Target, large ribosomal subunit protein bL25 from Bacillota: MAELVLQAEKREATGKNKVNKLRAAELIPGVIYAKDEENINVQVTTRDFEKVLRQAGTSTIITLDFGDEKKDVLIKAYQNHPFKNQFLHVDFQAINQNEAIRVQVPVVLVGRDEIRVEPSVLVQNIDVVEVECLPKYIPQTADVEVSDLQIGDVRTIADLDIAKVDEITILEEDDEVICSLQEPNEEEIPEEGEEAADASDVPTVDETEESESEDEE

Starting minibinder: SRFMIIYILEQIQELINQMPEEEREFYQRRLNITQENVREMKNEEERQFNLREIKKLLQFIKFYFRREGDKRLEREAKELIRMVRALQ

A model of the two together, with the target as the first chain:
């Protein structure tokens, strides 16, 4: 696993006009959040951030390099412009390797292309889960196998592969529904939390949204 | 539908206001950016983008109140997520 380094500069907290000027100069304004410390305003180049984001997502530790110091962080979140090819803001979470942290992990439905029941719609209600673990145990994804689902079947938090990992605590309840397989167009039944993924994006890492799905109920 | 999106944004602000002031910056910044994008949106593609961003913000808020043990506010965030899905 290669060490991921992102060049960064500290900046003053600034108003809307100065922040817009950064964006016009291919810089992304950002903030580092640290427990019990003041937030740190930063900026990074769009090009460098895109490269790091592609490799790290929100679950791989990266190093912010300020030249005279370095800080280990996760990419907590970012926002894009709706139609410009532009990042509006990025949020970093400072980490301590010896302390448990809480991180959001994308949910991946494994085998959805192998579902043999037709007609059917796979509704994904939960597309991201929050976990607590030491940084070295942060999973890249939370996987659940769906290839053998039949109409009316569901998968819950307890079905995630990471649910069996003792070092990882999932902060959703075990019985929360991740996804369900339904017949098309019979949406008269509000789901206990199904979503089709096209509407449920991972809020942090994946620019291709996918997403879809619901929490409960 | 624009009325419903504005209503959801107002409810998000109310949820953020329930947080201690020192915890608000992350959520408030995302809300402010999203509100501006909603104000400037011109078409259905941008509307769908903004609904996805609103849902992401609501997920962060839901997790916040779950961590704090506030089941009522967590449930309010979950309900708003359902409303967003219905608008998509």

All structures and binding outcomes here are computed predictions, not measurements.

Problem: Is the F49→H/Q59→Y design expected to bind the target worse than the starting binder?

Solution: No, better. In binder helix 3, F49 rests against target N80, H81 and P82. H49 gives up H81 but adds a hydrogen bond to the N80 backbone. Binder Q59 only touches target V128, whereas Y59 also lies against D127 and hydrogen-bonds to its side chain and backbone. Rings that both pack and hydrogen-bond may suit these sites, though the pose shifts and neither mutation is tested alone. This design becomes the current lead.

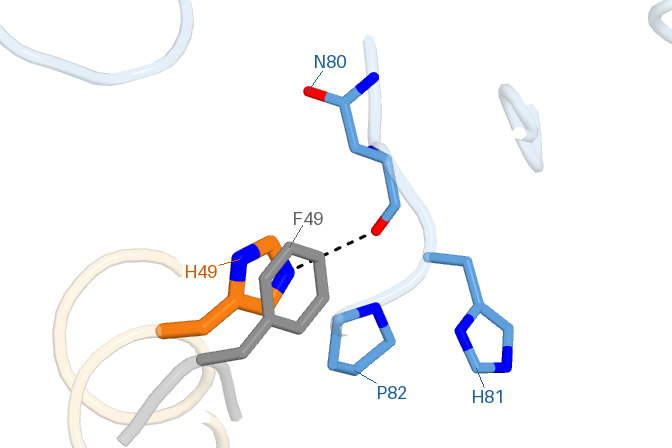
F49→H beside target N80, H81 and P82, with the old side chain gray, the new one orange and target residues blue. These views use one predicted model apiece and draw its polar contacts as dashes; the text counts only contacts that most of the models share.

Problem: If the E53→D/R66→D/R67→N design were built, would it outbind the current lead?

Solution: Probably not; they are predicted to be about even, so the lead stays. In helix 3, D66 loses the arginine's contacts with target L171 and E172. N67 replaces a salt bridge to target E130 with hydrogen bonds to E130 and R102, while D53 gains a hydrogen bond to target Q79. Gains and losses may cancel.

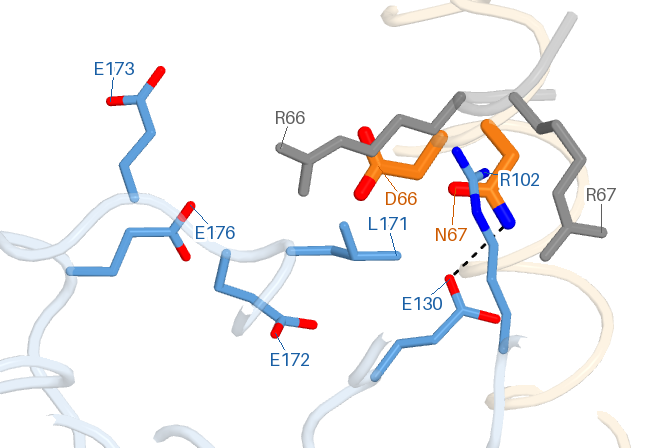
R67→N and R66→D near target R102, E130, L171 and E172.

Problem: If the current lead acquires F26→L/T34→I/K56→E, which way does binding move?

Solution: Sharply downward, by prediction. F26, in binder helix 2, nestles among target Y33, K76, A77 and D91, but leucine reaches only Y33. I34 lacks the hydroxyl that bonds T34 to target Q79, and E56, in helix 3, merely grazes target A77. The helix 2 losses are plausible causes.

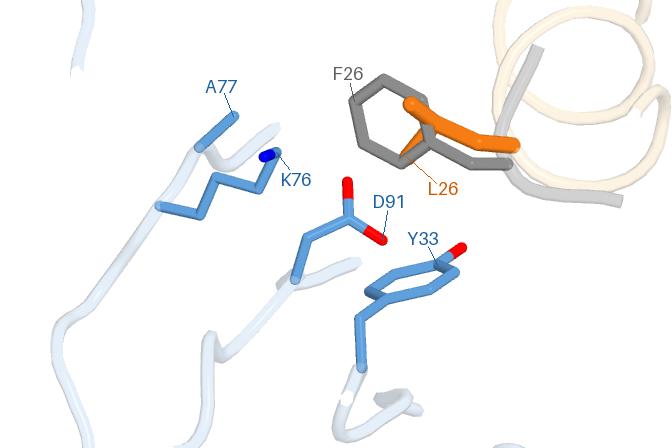
F26→L among target Y33, K76, A77 and D91.

Problem: How does Y59→H/R66→Q alter the current lead's interaction with the target?

Solution: The modelled interaction is diminished. H59 still touches target V128 but loses the packing and hydrogen bonds with D127, probably because histidine is shorter. Q66 keeps the bond to the target L171 backbone but leaves E172. Since an earlier design tolerates losing R66, suspicion falls mainly on position 59.

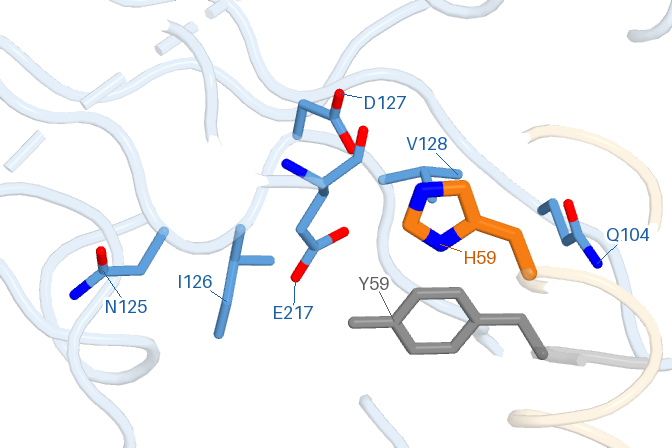
Y59→H near target D127 and V128.

Problem: Put plainly, does E25→D/F60→K help or harm the current lead's binding?

Solution: It is predicted to harm it greatly. In helix 3, F60 lies against target A77 and Q104, while K60 offers only a hydrogen bond to Q104. In helix 2, shortening E25 moves its hydrogen bond from target N39 to Y33. Placing a charge where a nonpolar ring sits may be costly, though D25 could contribute.

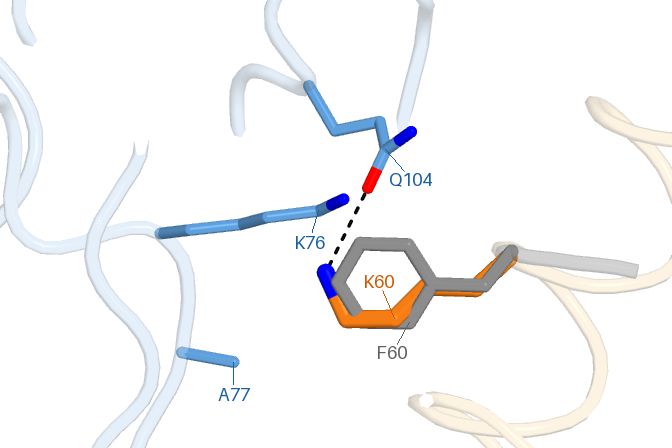
F60→K near target K76, A77 and Q104.

Problem: Is the E44→L/F63→Y design going to bind worse than the current lead?

Solution: No, about equally in the prediction, and neither mutation is kept. In helix 3, position 44 has no lasting target contact either way. F63 meets target Q104, V128, V129 and E130. Y63 instead packs with target V129, E130 and E172 and hydrogen-bonds to E172 and the V128 backbone. The added bonds bring no evident advantage.

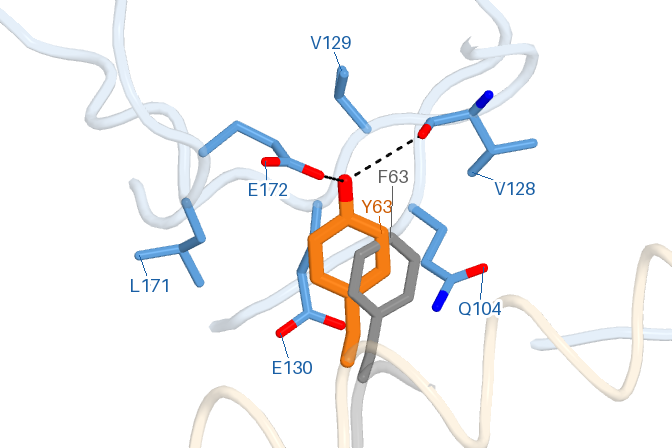
F63→Y beside target Q104, V128, V129, E130 and E172.

Problem: Would a design carrying R29→S/F63→Y/R67→D beat the current lead at binding?

Solution: Probably not; it is predicted to fall far short. In helix 2, R29 packs against and hydrogen-bonds to target H89, which serine scarcely reaches. D67 forms a salt bridge with target R102 but now faces the like charge of E130. Y63 again bonds to target V128 and E172, while binder Y59 loses its bond to the target D127 backbone. With Y63 tolerated earlier, S29 and D67 are the likelier causes.

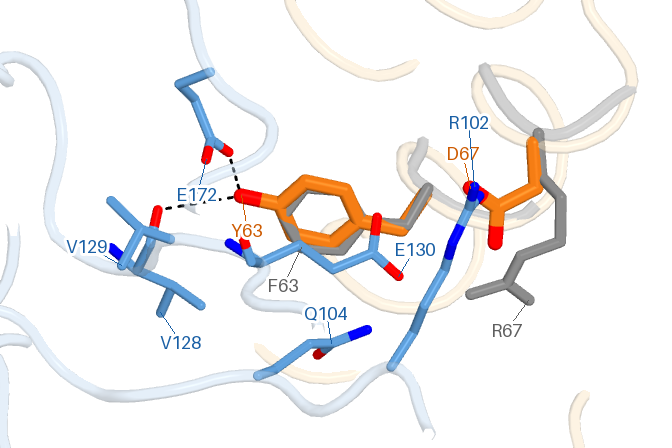
F63→Y and R67→D near target R102, V128, E130 and E172.

Problem: Suppose the current lead takes on E25→A/H49→N. Where does binding go?

Solution: Predicted binding drops steeply. Alanine cannot make the hydrogen bond from binder E25 to target N39. N49 bonds to the target P82 backbone but abandons N80. The pose shifts, and binder Y59 loses its bond to the target D127 side chain, so the damage may extend beyond the mutated sites.

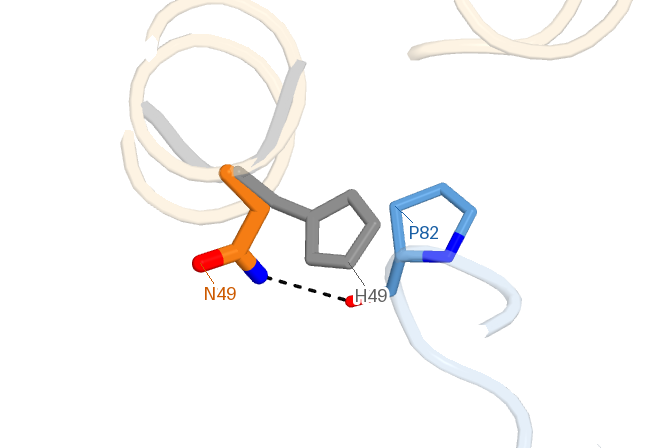
H49→N beside target P82, with the old binder laid onto the new pose.

Problem: What does R66→Q/R67→W do to the interaction between the current lead and the target?

Solution: It weakens the computed interaction. Q66 retains only packing with target L171. W67 spreads over target R102, E132 and L171, trading the E130 salt bridge for a hydrogen bond. The binder moves, and its K55 and Y59 lose contacts with target D127. Accommodating the bulky ring may cost more than it returns.

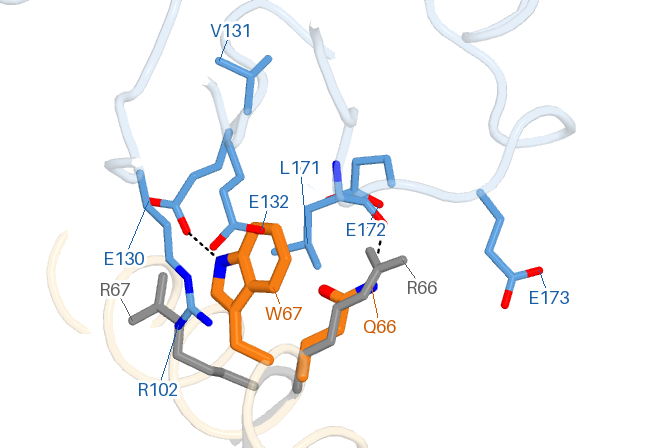
R67→W and R66→Q near target R102, E130, E132 and L171.

Problem: Does E44→D/R52→Q/R66→K help or hurt the current lead's binding?

Solution: Neither, really, according to the prediction, so the lead is unchanged. Positions 44 and 52 in helix 3 make no persistent target contact before or after. K66 only brushes target L171 and E172, but binder K62 gains a salt bridge to E172, which may compensate.

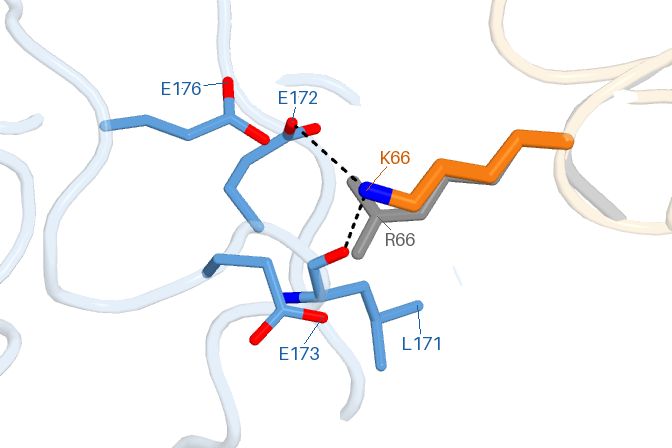
R66→K near target L171 and E172.

Problem: Will the I33→Q/R66→H design bind worse than the current lead?

Solution: Yes, it is predicted to. In helix 2, I33 sits against target Q79, L88 and H89; Q33 loses H89, and the pose shifts. H66 keeps the backbone bond to target L171 but not the E172 packing. Given the tolerance sometimes seen at position 66, the polar replacement for hydrophobic I33 is the likelier problem.

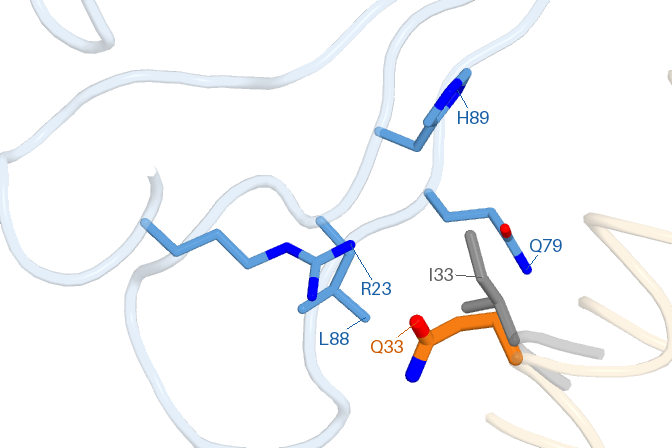
I33→Q beside target Q79, L88 and H89.

Problem: Assuming the F26→L/K62→H/R66→E design were made, would it outbind the current lead?

Solution: Probably not; its predicted binding is far poorer. No reliable pose emerges, so new contacts cannot explain this. The mutations remove the F26 ring and replace basic K62 and R66 near target E172 with histidine and a potentially repelled glutamate.

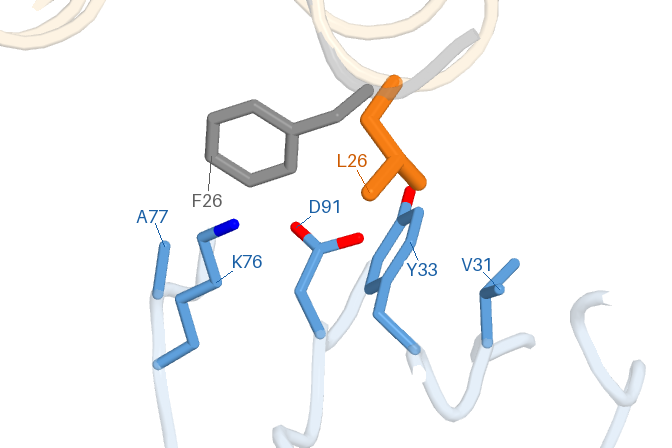
F26→L near target Y33, K76, A77 and D91, with the variant laid onto the current lead's pose.

Problem: With F26→T/E45→Q/R66→K added to the current lead, which direction does binding take?

Solution: Far downward, as modelled. T26 touches target Y33 but loses K76, A77 and D91. Position 45, in helix 3, has no stable target contact in either form, and K66 loosens from target L171 and E172 as it does in an earlier, evenly matched design. That points to the missing F26 ring.

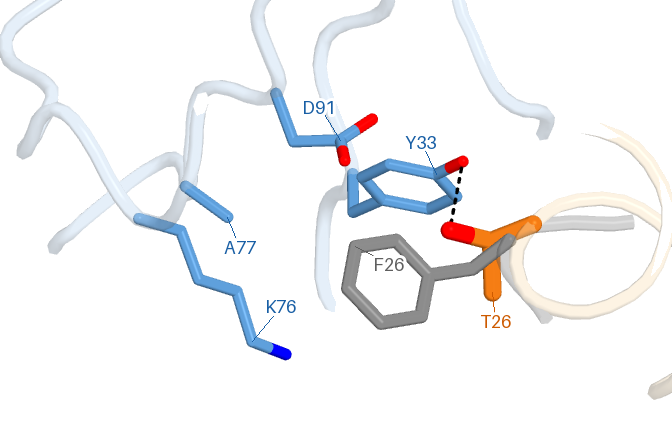
F26→T among target Y33, K76, A77 and D91.

Problem: How does R29→Y/E36→I/N37→F change the current lead's hold on the target?

Solution: The predicted hold is much weaker. Along helix 2, Y29 still lies against target H89 but hydrogen-bonds to R23 instead, and I36 forfeits the salt bridge to target K16. F37 extends from target P82 to H81 and L88, yet the pose shifts and binder I33 loses target L88 and H89. The added bulk apparently cannot repay these losses.

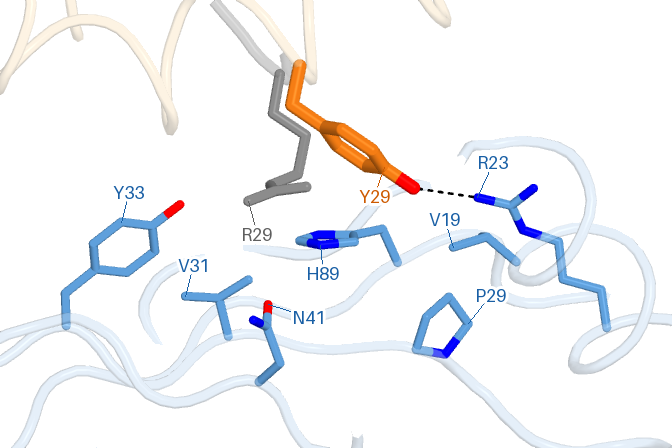
R29→Y near target R23, Y33 and H89.

Problem: Is E45→Q/N50→K/R67→M a help or a harm to the current lead's binding?

Solution: A large harm, by prediction. The binder cannot be placed with confidence, so the cause is uncertain. M67 cannot form the arginine's salt bridge to target E130, and K50 adds charge at a helix 3 position that only skims target P82 in the lead.

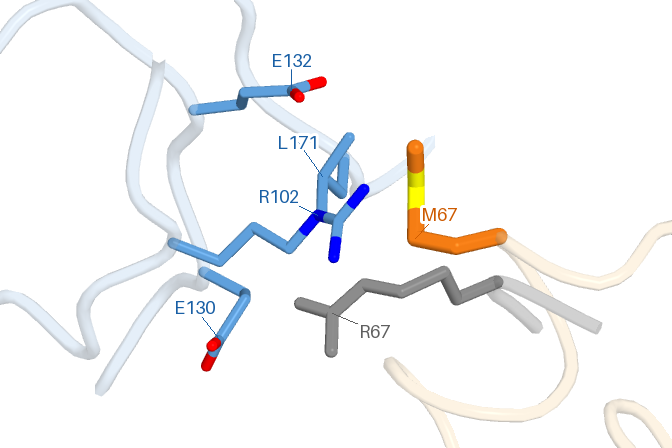
R67→M with target R102, E130, E132 and L171.

Problem: Is the N37→L/E46→A/K56→M design going to bind worse than the current lead?

Solution: No, it is predicted to bind better, and it becomes the lead. Where N37 touches target P82, L37 settles against H81 and L88. In helix 3, A46 keeps target P82 but loses F83, and M56 reaches target V128, whereas K56 has no regular partner. Binder E40 and E53 gain hydrogen bonds to target H81 and Q79, respectively, and binder K62 pairs with target E172. New hydrophobic packing plausibly helps, though no mutation can be credited alone.

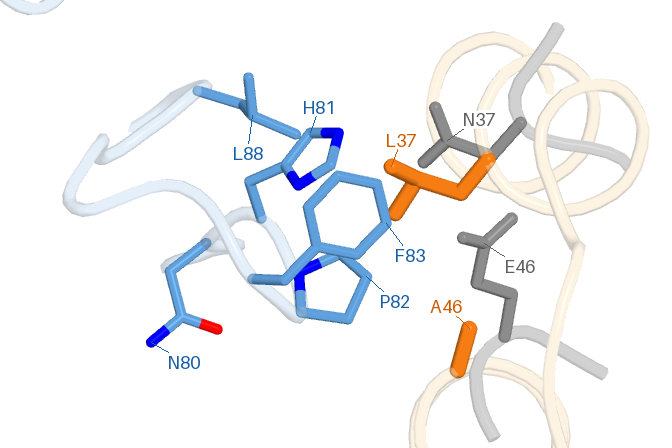
N37→L and E46→A near target H81, P82, F83 and L88.

The best design overall carries N37→L/E46→A/F49→H/K56→M/Q59→Y. It has a confidently modelled interface and is predicted to bind far better than the starting binder.

Final sequence: SRFMIIYILEQIQELINQMPEEEREFYQRRLNITQELVREMKNEEARQHNLREIKMLLYFIKFYFRREGDKRLEREAKELIRMVRALQ

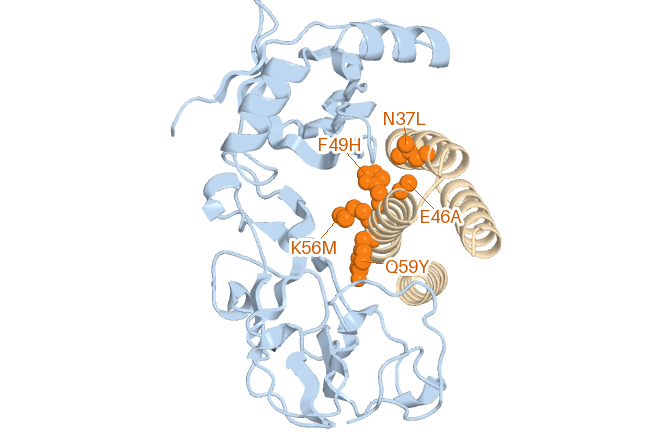
The whole final complex, with the target pale blue, the binder pale orange and side chains that differ from the start as orange spheres.

The predictions favor an interface carried mainly by binder helices 2 and 3, although each position's role is inferred from grouped mutations. On helix 2, they favor aromatic F26 against target Y33, K76, A77 and D91, and aliphatic I33 and L37 around target L88. Polar contacts flank these, with binder E25, R29, T34 and E36 meeting target N39, H89, Q79 and K16, respectively.

On helix 3, they favor hydrogen-bonding rings, H49 at target N80 and Y59 at target D127. Nonpolar side chains fill out the surface: A46 by target P82, M56 on target V128, and F60 on target A77 and Q104. Binder position 63 appears to accept phenylalanine or tyrosine, and position 67 fares best with arginine or asparagine facing target E130. Position 66 can sometimes change without cost, though no design that changes it improves.

The predictions argue against shrinking binder F26 or Y59, making I33 polar, putting a charge at position 60, or stripping helix 2 of its polar contacts. They also give little reason to chase a new contact at the expense of established ones: the salt bridge from binder K62 to target E172 appears in better, equal and worse designs alike.